Variants of a minibinder against a Moorena periplasmic protein

The target was the P pilus assembly/Cpx signaling pathway, periplasmic inhibitor/zinc-resistance associated protein from Moorena.

Target sequence: MLLRPGYILSILMVTLTGCTAVANSNPVTSQLIPSPEGQQHPKSSRHSRLMRQLNLNQVQRQQLKAIKLEYEESIIDLRQQVSQAKHKLGELMVGTADTQTIRTQYQQVQILNQQLGELHLESMLQMREVMTPEQRIEFAQFMRQRRNQNPLSD

Starting minibinder: DDDDEREREELIAMAERAWAAGGIDEIEAIWIVFSVALSADDAGSPRTRRRLRYARRALESALRAVQ

A model of the two together, with the target as the first chain:
């Protein structure tokens, strides 16, 4: 992929600013105290710790979902290609292929891995732009906390 | 659905373990954690089940490689 990640982000920003503001936001915007208890489902709290900690609003959630939907199929497809290329490399390593054939297949694995990593990074950079600086700090603390509290445990 | 939430918790814990063991890098771990957390909005859809299956396979592969 020779195209810069930045132009993909520009397309998403135009989409998000123009189309998603219509929803049922009127009832929510006039509330002084949020009232999720009367109109909302009972909340499951197990993994909602991350979502509760970040305090994402509905627009941010829709923007993040749109980014995931944009990249999801390409990430899955590239992951499958990496897996297939690694499997083929393993077969070549134990067979009768000459060194040049093996070297070429290894380069294919590395190219595909790099493309997969670039897609992950591109999508995460766009998700980063949806979050406020405070939300980014909260997410980093969530990830750091899990790493520090779980160094040797399951 | 409680089964769906249990599966999401399990996948996030797997991502933690894979990241701590060096089986995935931080960017991929963050992607998986966000992907799993955001799937709660679409719980039960075939697309969401496919996404969770992909994440599980990726994490199982990563854990096998470092185990």
């Amino acid at each position: 992929m020779l195209l810069r990640p930045g132009y993909i982000l520009s397309i998403l920003m135009v989409t998000l600013t123009g189309c998603t503001a219509v929803a049922n936001s009127n009832p929510v915007t006039s509330q002084l105290i949020p009232s999720p208890e009367g109109q909302q489902h009972p909340k499951s709290s197990r993994h909602s710790r991350l979502m509760r900690q970040l305090n994402l609003n509905q627009v941010q959630r829709q923007q993040l979902k749109a980014i995931k939907l944009e990249y999801e199929e390409s990430i899955i497809d590239l992951r499958q290609q990496v897996s297939q290329a690694k499997h083929k490399l393993g077969e070549l390593m134990v067979g009768t292929a000459d060194t040049q054939t093996i070297r070429t297949q290894y380069q294919q694995v590395q190219i595909l891995n790099q493309q997969l990593g670039e897609l992950h990074l591109e999508s995460m950079l766009q998700m980063r732009e949806v979050m406020t600086p405070e939300q980014r700090i909260e997410f980093a603390q969530f990830m750091r906390q899990r790493r520090n509290q779980n160094p040797l445990s399951d | 659905d409680d089964d769906d939430e249990r599966e999401r918790e399990e996948l996030i814990a797997m991502a933690e373990r894979a990241w701590a063991a060096g089986g995935i890098d931080e960017i991929e771990a963050i992607w998986i954690v966000f992907s799993v957390a955001l799937s709660a909005d679409d719980a039960g859809s075939p697309r969401t089940r496919r996404r969770l299956r992909y994440a599980r396979r990726a994490l199982e592969s990563a854990l096998r490689a470092v185990q």

All structures and binding outcomes described here were computed, and none was measured.

The mutation L38->Y replaced a leucine on the binder's second helix that lay against target residues M51, L64 and K68. Predicted binding was much weaker than for the starting design, which remained the baseline. The mutant could not be placed reliably on the target, so its contacts were uncertain. A site that accommodated leucine may have lacked room for a rigid ring tipped with a hydroxyl.

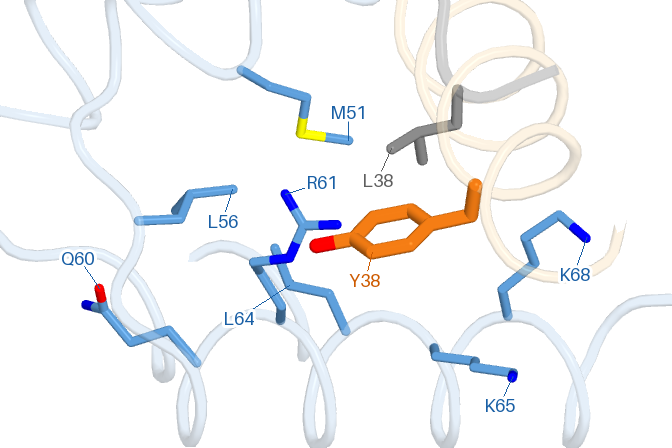
L38->Y, with the old side chain in gray, the new one in orange, and target residues including M51, L64 and K68 in blue. Dashes in these pictures mark polar contacts in a single prediction; the text goes by what most predictions agree on, which may be fewer bonds.

On the same helix, E28->Q neutralized a glutamate that formed a salt bridge with target R79 and touched H120. This mutant underperformed in silico and was set aside. It too lacked a dependable binding geometry. Because glutamine is nearly the same shape as glutamate, the missing charge opposite R79 was the likely cause.

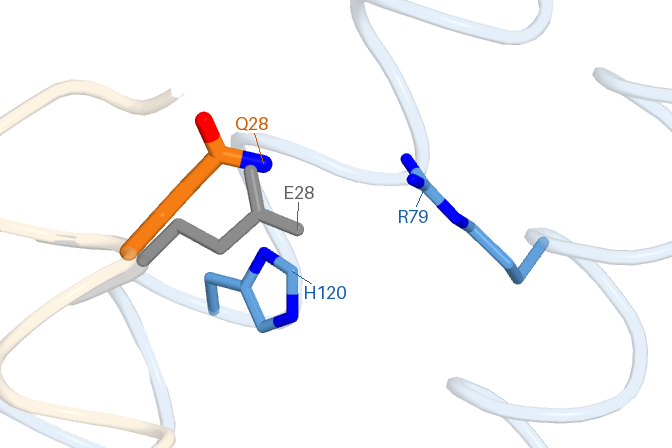
E28->Q beside target R79 and H120, with the mutant superimposed on the earlier design's pose.

F34->M put a flexible side chain in place of a second-helix ring nestled among target L54, M127, M131 and F139. Predicted affinity hardly moved, and the baseline stood. Methionine kept only F139 of those partners, and the binder shifted, bringing its I12 against target H47 while its L38 left M51 and K68. The new contact may have offset some of the losses.

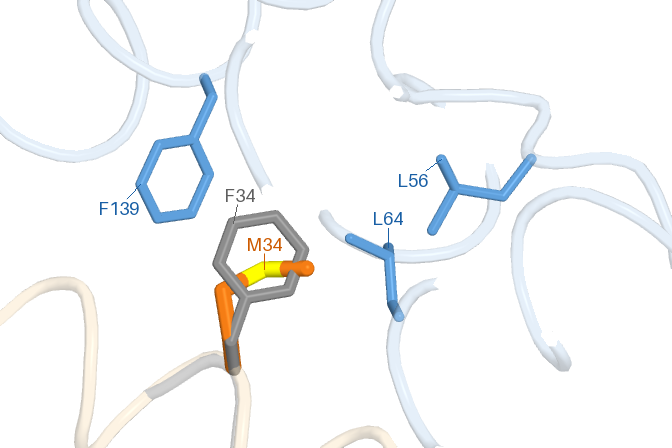
F34->M near target L56, L64 and F139, with the earlier binder superimposed on the new pose.

I30->G removed a second-helix side chain that rested on target M124 and F139. The result was a large predicted gain, and the mutant became the baseline. Glycine only grazed M124, F139 and M143, but the binder settled differently: its E9 formed a hydrogen bond with target S45, and target H47 gained contact with binder I12 while losing A40. Glycine usually costs both helix stability and buried surface, so the gain suggested that isoleucine had been obstructing a better overall fit.

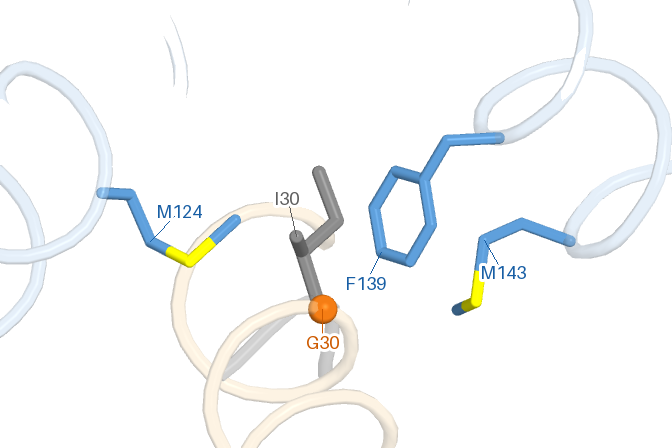
I30->G with target M124, F139 and M143.

On the binder's third helix, A58->R lengthened an alanine that touched target R79. Predicted affinity increased, and the mutation was carried forward. The arginine still lay against R79, placing two positive charges close together, so local electrostatics did not explain the result. The benefit may have come from an accompanying shift, in which binder E9 exchanged target S45 for a salt bridge with R49, and binder I12 reached target F142 and R146.

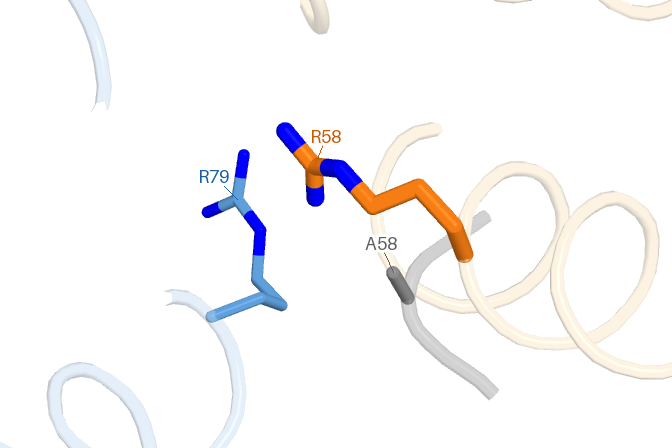
A58->R with target R79.

G30->Y placed a large ring at the binder glycine that skimmed target M124, F139 and M143. Predicted binding was weaker, so glycine stayed. Tyrosine made contact with F139 and M143, but the salt bridge from binder E9 to target R49 disappeared, and contacts around binder F34 and L38 changed. With both isoleucine and tyrosine ranking below glycine, bulk here appeared to cost more across the interface than it earned locally.

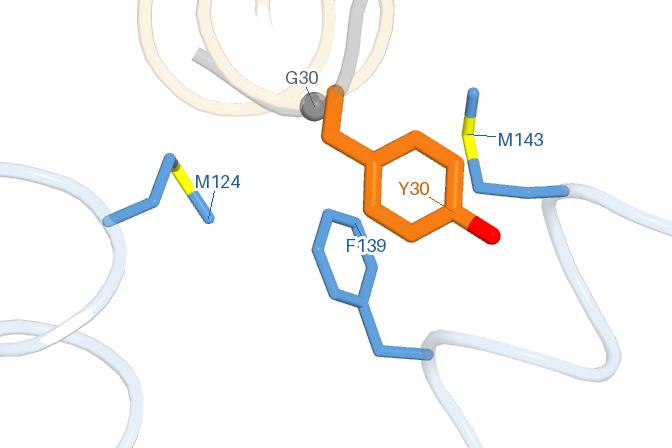
G30->Y with target M124, F139 and M143.

A37->K introduced a long, charged side chain at a second-helix alanine that sat against target L50. A large predicted loss followed, and alanine was retained. The lysine met target M51 instead, and the binder moved, separating its E9 from R49, its I12 from R146 and its F34 from L50. This nonpolar patch probably accommodated neither the length nor the charge well, although one mutant could not distinguish the two effects.

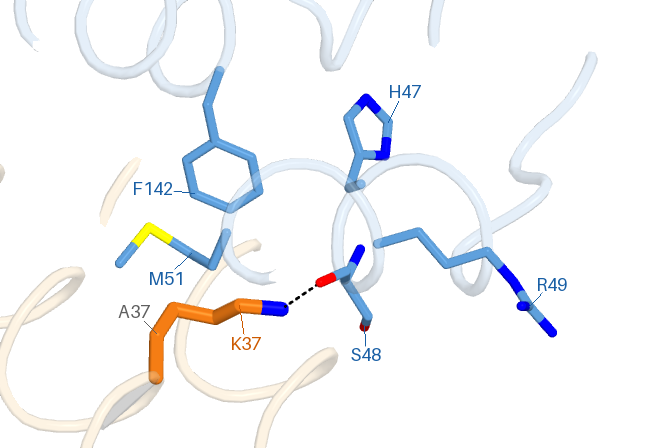
A37->K near target H47, S48, R49, M51 and F142, with the earlier binder superimposed on the new pose.

W31->L shrank a second-helix tryptophan that spanned target K68, Y71, E72, I75, H120, S123, M124 and M127. The mutant performed about as well as the baseline in silico and was not adopted. Leucine preserved the contacts with H120, S123, M124 and M127, which suggested that covering this part of the site was sufficient.

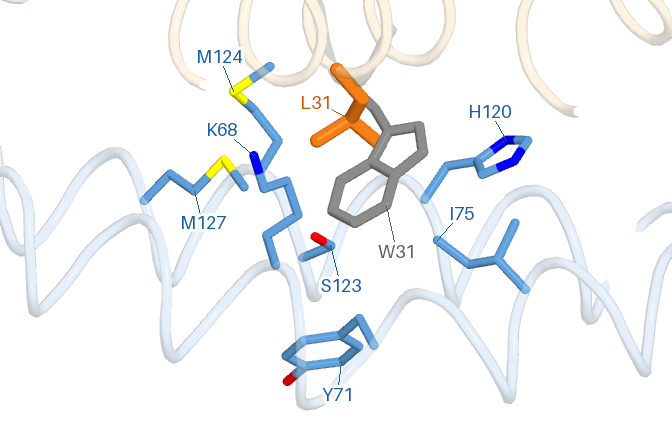
W31->L with target K68, Y71, I75, H120, S123, M124 and M127.

In the third helix, R51->F replaced an arginine that formed a salt bridge with target E72 but also lay against the positively charged K68. The mutation was expected to enhance affinity and joined the baseline. Phenylalanine rested on both K68 and E72, while binder V33, F34 and S35 picked up target F142, L64 and K68, respectively, and a few other contacts lapsed. Relief of repulsion, together with a ring against the hydrocarbon portions of the two charged side chains, plausibly outweighed the lost salt bridge.

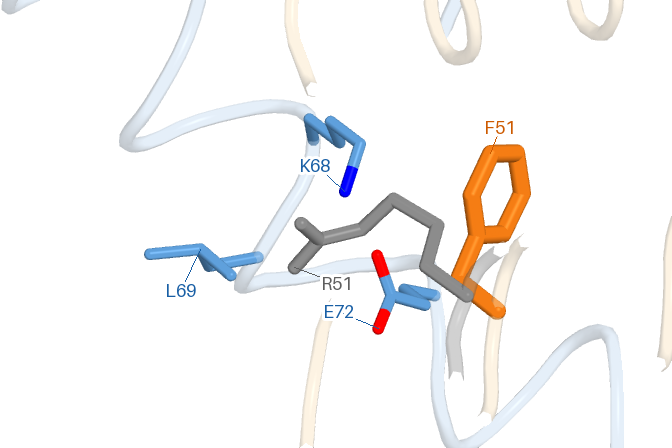
R51->F with target K68, L69 and E72.

A20->Y enlarged a first-helix alanine that had no consistent partner on the target. Predicted binding was essentially unchanged, and alanine was kept. The tyrosine reached target R147, but this contact, probably a peripheral one, brought no evident advantage.

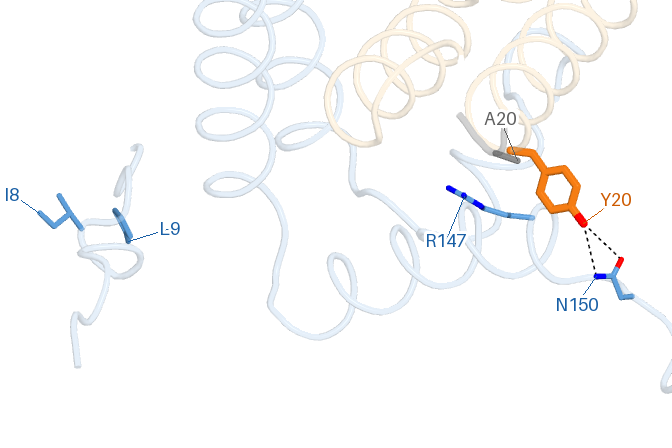
A20->Y with target I8, L9, R147 and N150.

Also in the first helix, E9->K reversed the charge of a glutamate that formed salt bridges with target R49 and R146. There was no clear predicted gain or loss, leaving the baseline in place. Lysine found no lasting partner. The salt bridges therefore seemed dispensable, perhaps because water competes well for exposed charges, and this cast doubt on E9 as the explanation for earlier outcomes.

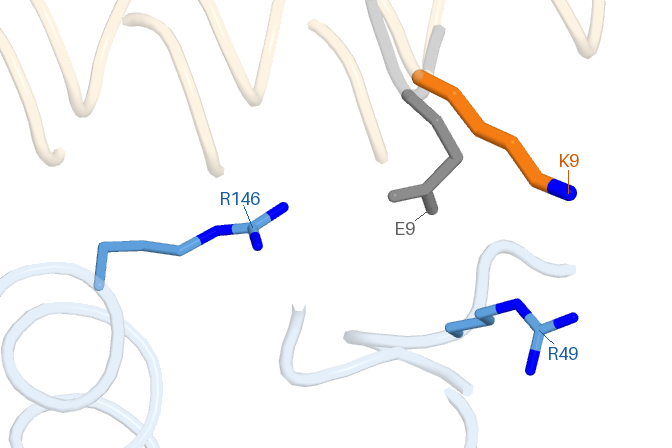
E9->K with target R49 and R146.

S39->D added a negative charge at a second-helix serine that just brushed target K68. Predicted affinity stayed level, and serine remained. Aspartate formed a salt bridge with K68 but also approached target E72, while binder A37 and L38 lost some packing. Attraction, repulsion and lost contact may have roughly cancelled.

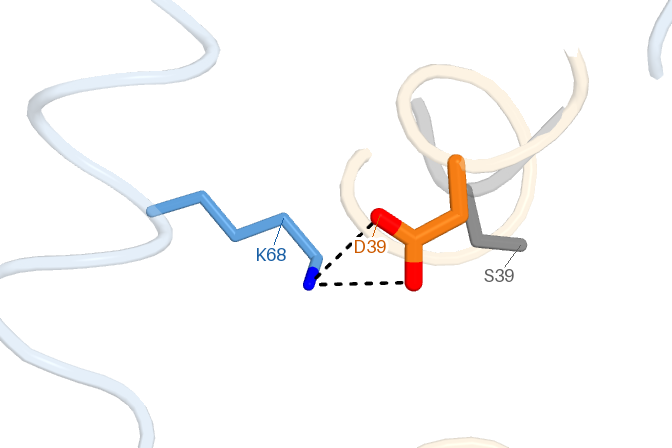
S39->D with target K68.

F34->V shortened the binder phenylalanine, which in this baseline touched target L50, L54, L64, M127, M131 and F139. The mutant roughly matched the baseline in silico and was not carried forward. Valine reached only M127 and F139. As with methionine, a nonpolar side chain seemed adequate here without filling the whole pocket.

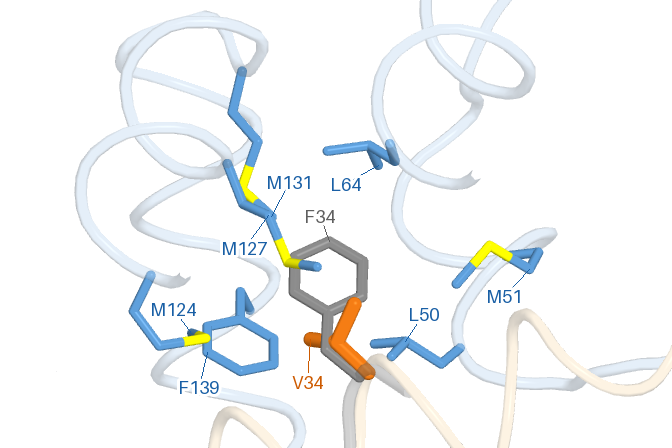
F34->V among target residues including L50, L64, M127, M131 and F139.

At the binder's amino terminus, D1->T changed a loop residue in marginal contact with target S44. The mutation was expected to have little effect on affinity, and the baseline was unchanged. Threonine had no persistent partner, and new contacts between the first helix and target S45, R46 and H47 apparently added little.

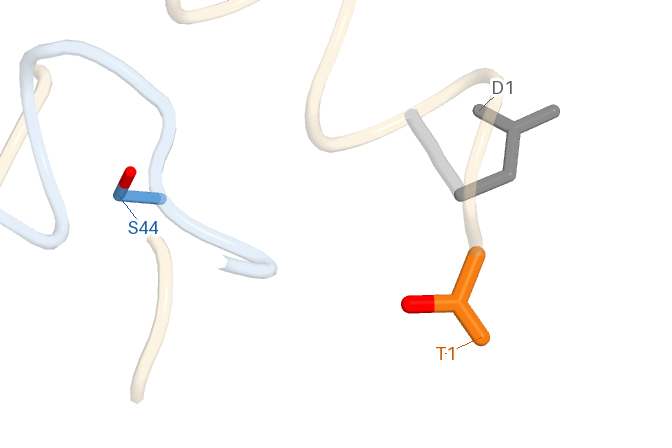
D1->T with target S44.

W19->F trimmed a first-helix tryptophan that leaned on target M143. Predicted binding was comparable, and tryptophan stayed. Phenylalanine made no sustained contact with the target, implying that this link to M143 contributed little.

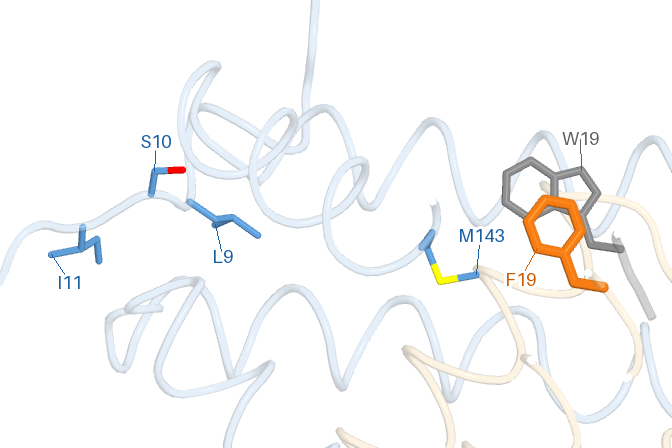
W19->F with target L9, S10, I11 and M143.

E26->V replaced a second-helix glutamate that did not regularly touch the target. Predicted affinity was about the same, and the mutation was not kept. Valine likewise stayed out of contact, as would be expected for a position outside the interface.

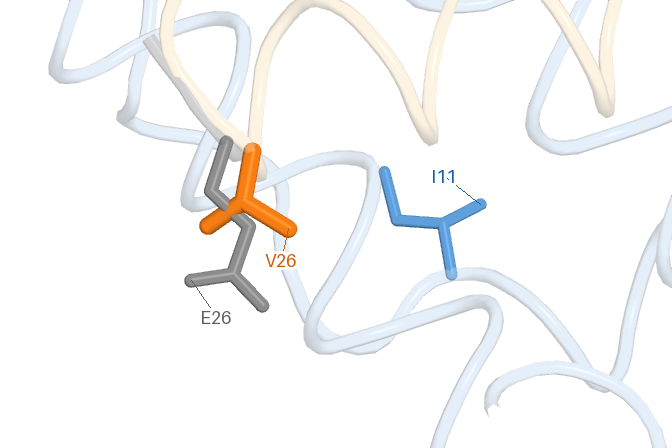
E26->V with target I11.

The best design overall combined I30->G, A58->R and R51->F, and it far outperformed the starting design in silico, with a confidently modelled interface.

Final sequence: DDDDEREREELIAMAERAWAAGGIDEIEAGWIVFSVALSADDAGSPRTRRFLRYARRRLESALRAVQ

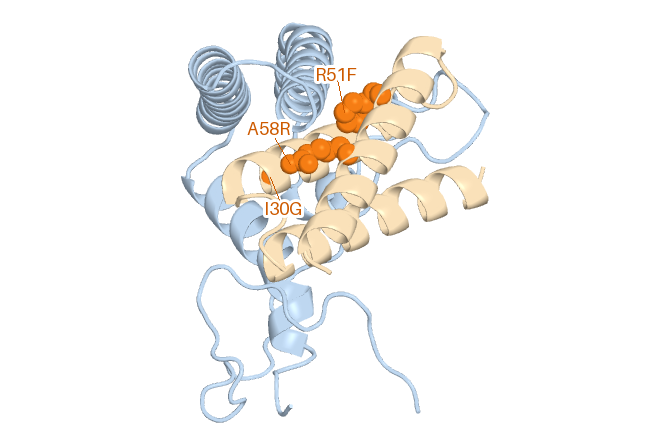
The final complex, with the target in pale blue, the binder in pale orange, and the side chains that differ from the start as orange spheres.

Taken together, the predictions favored a binder whose second helix laid nonpolar side chains along the target's methionine- and leucine-rich surface. Binder I27 and W31 covered the region around target H120 and M124, F34 sat by M127 and F139, and A37 and L38 met L50, M51 and L64. Position 31 tolerated leucine, and position 34 methionine or valine. Other binder positions were more selective, preferring glycine at 30, alanine at 37, leucine at 38 and a negative charge at 28 opposite target R79. On the third helix, the predictions favored phenylalanine at 51 against target K68 and E72 and, for less clear reasons, arginine at 58. The first-helix positions tested mattered little, even where they formed salt bridges. The changes to avoid, by these predictions, were bulk at 30, a long charged side chain at 37, tyrosine at 38 and loss of the charge at 28.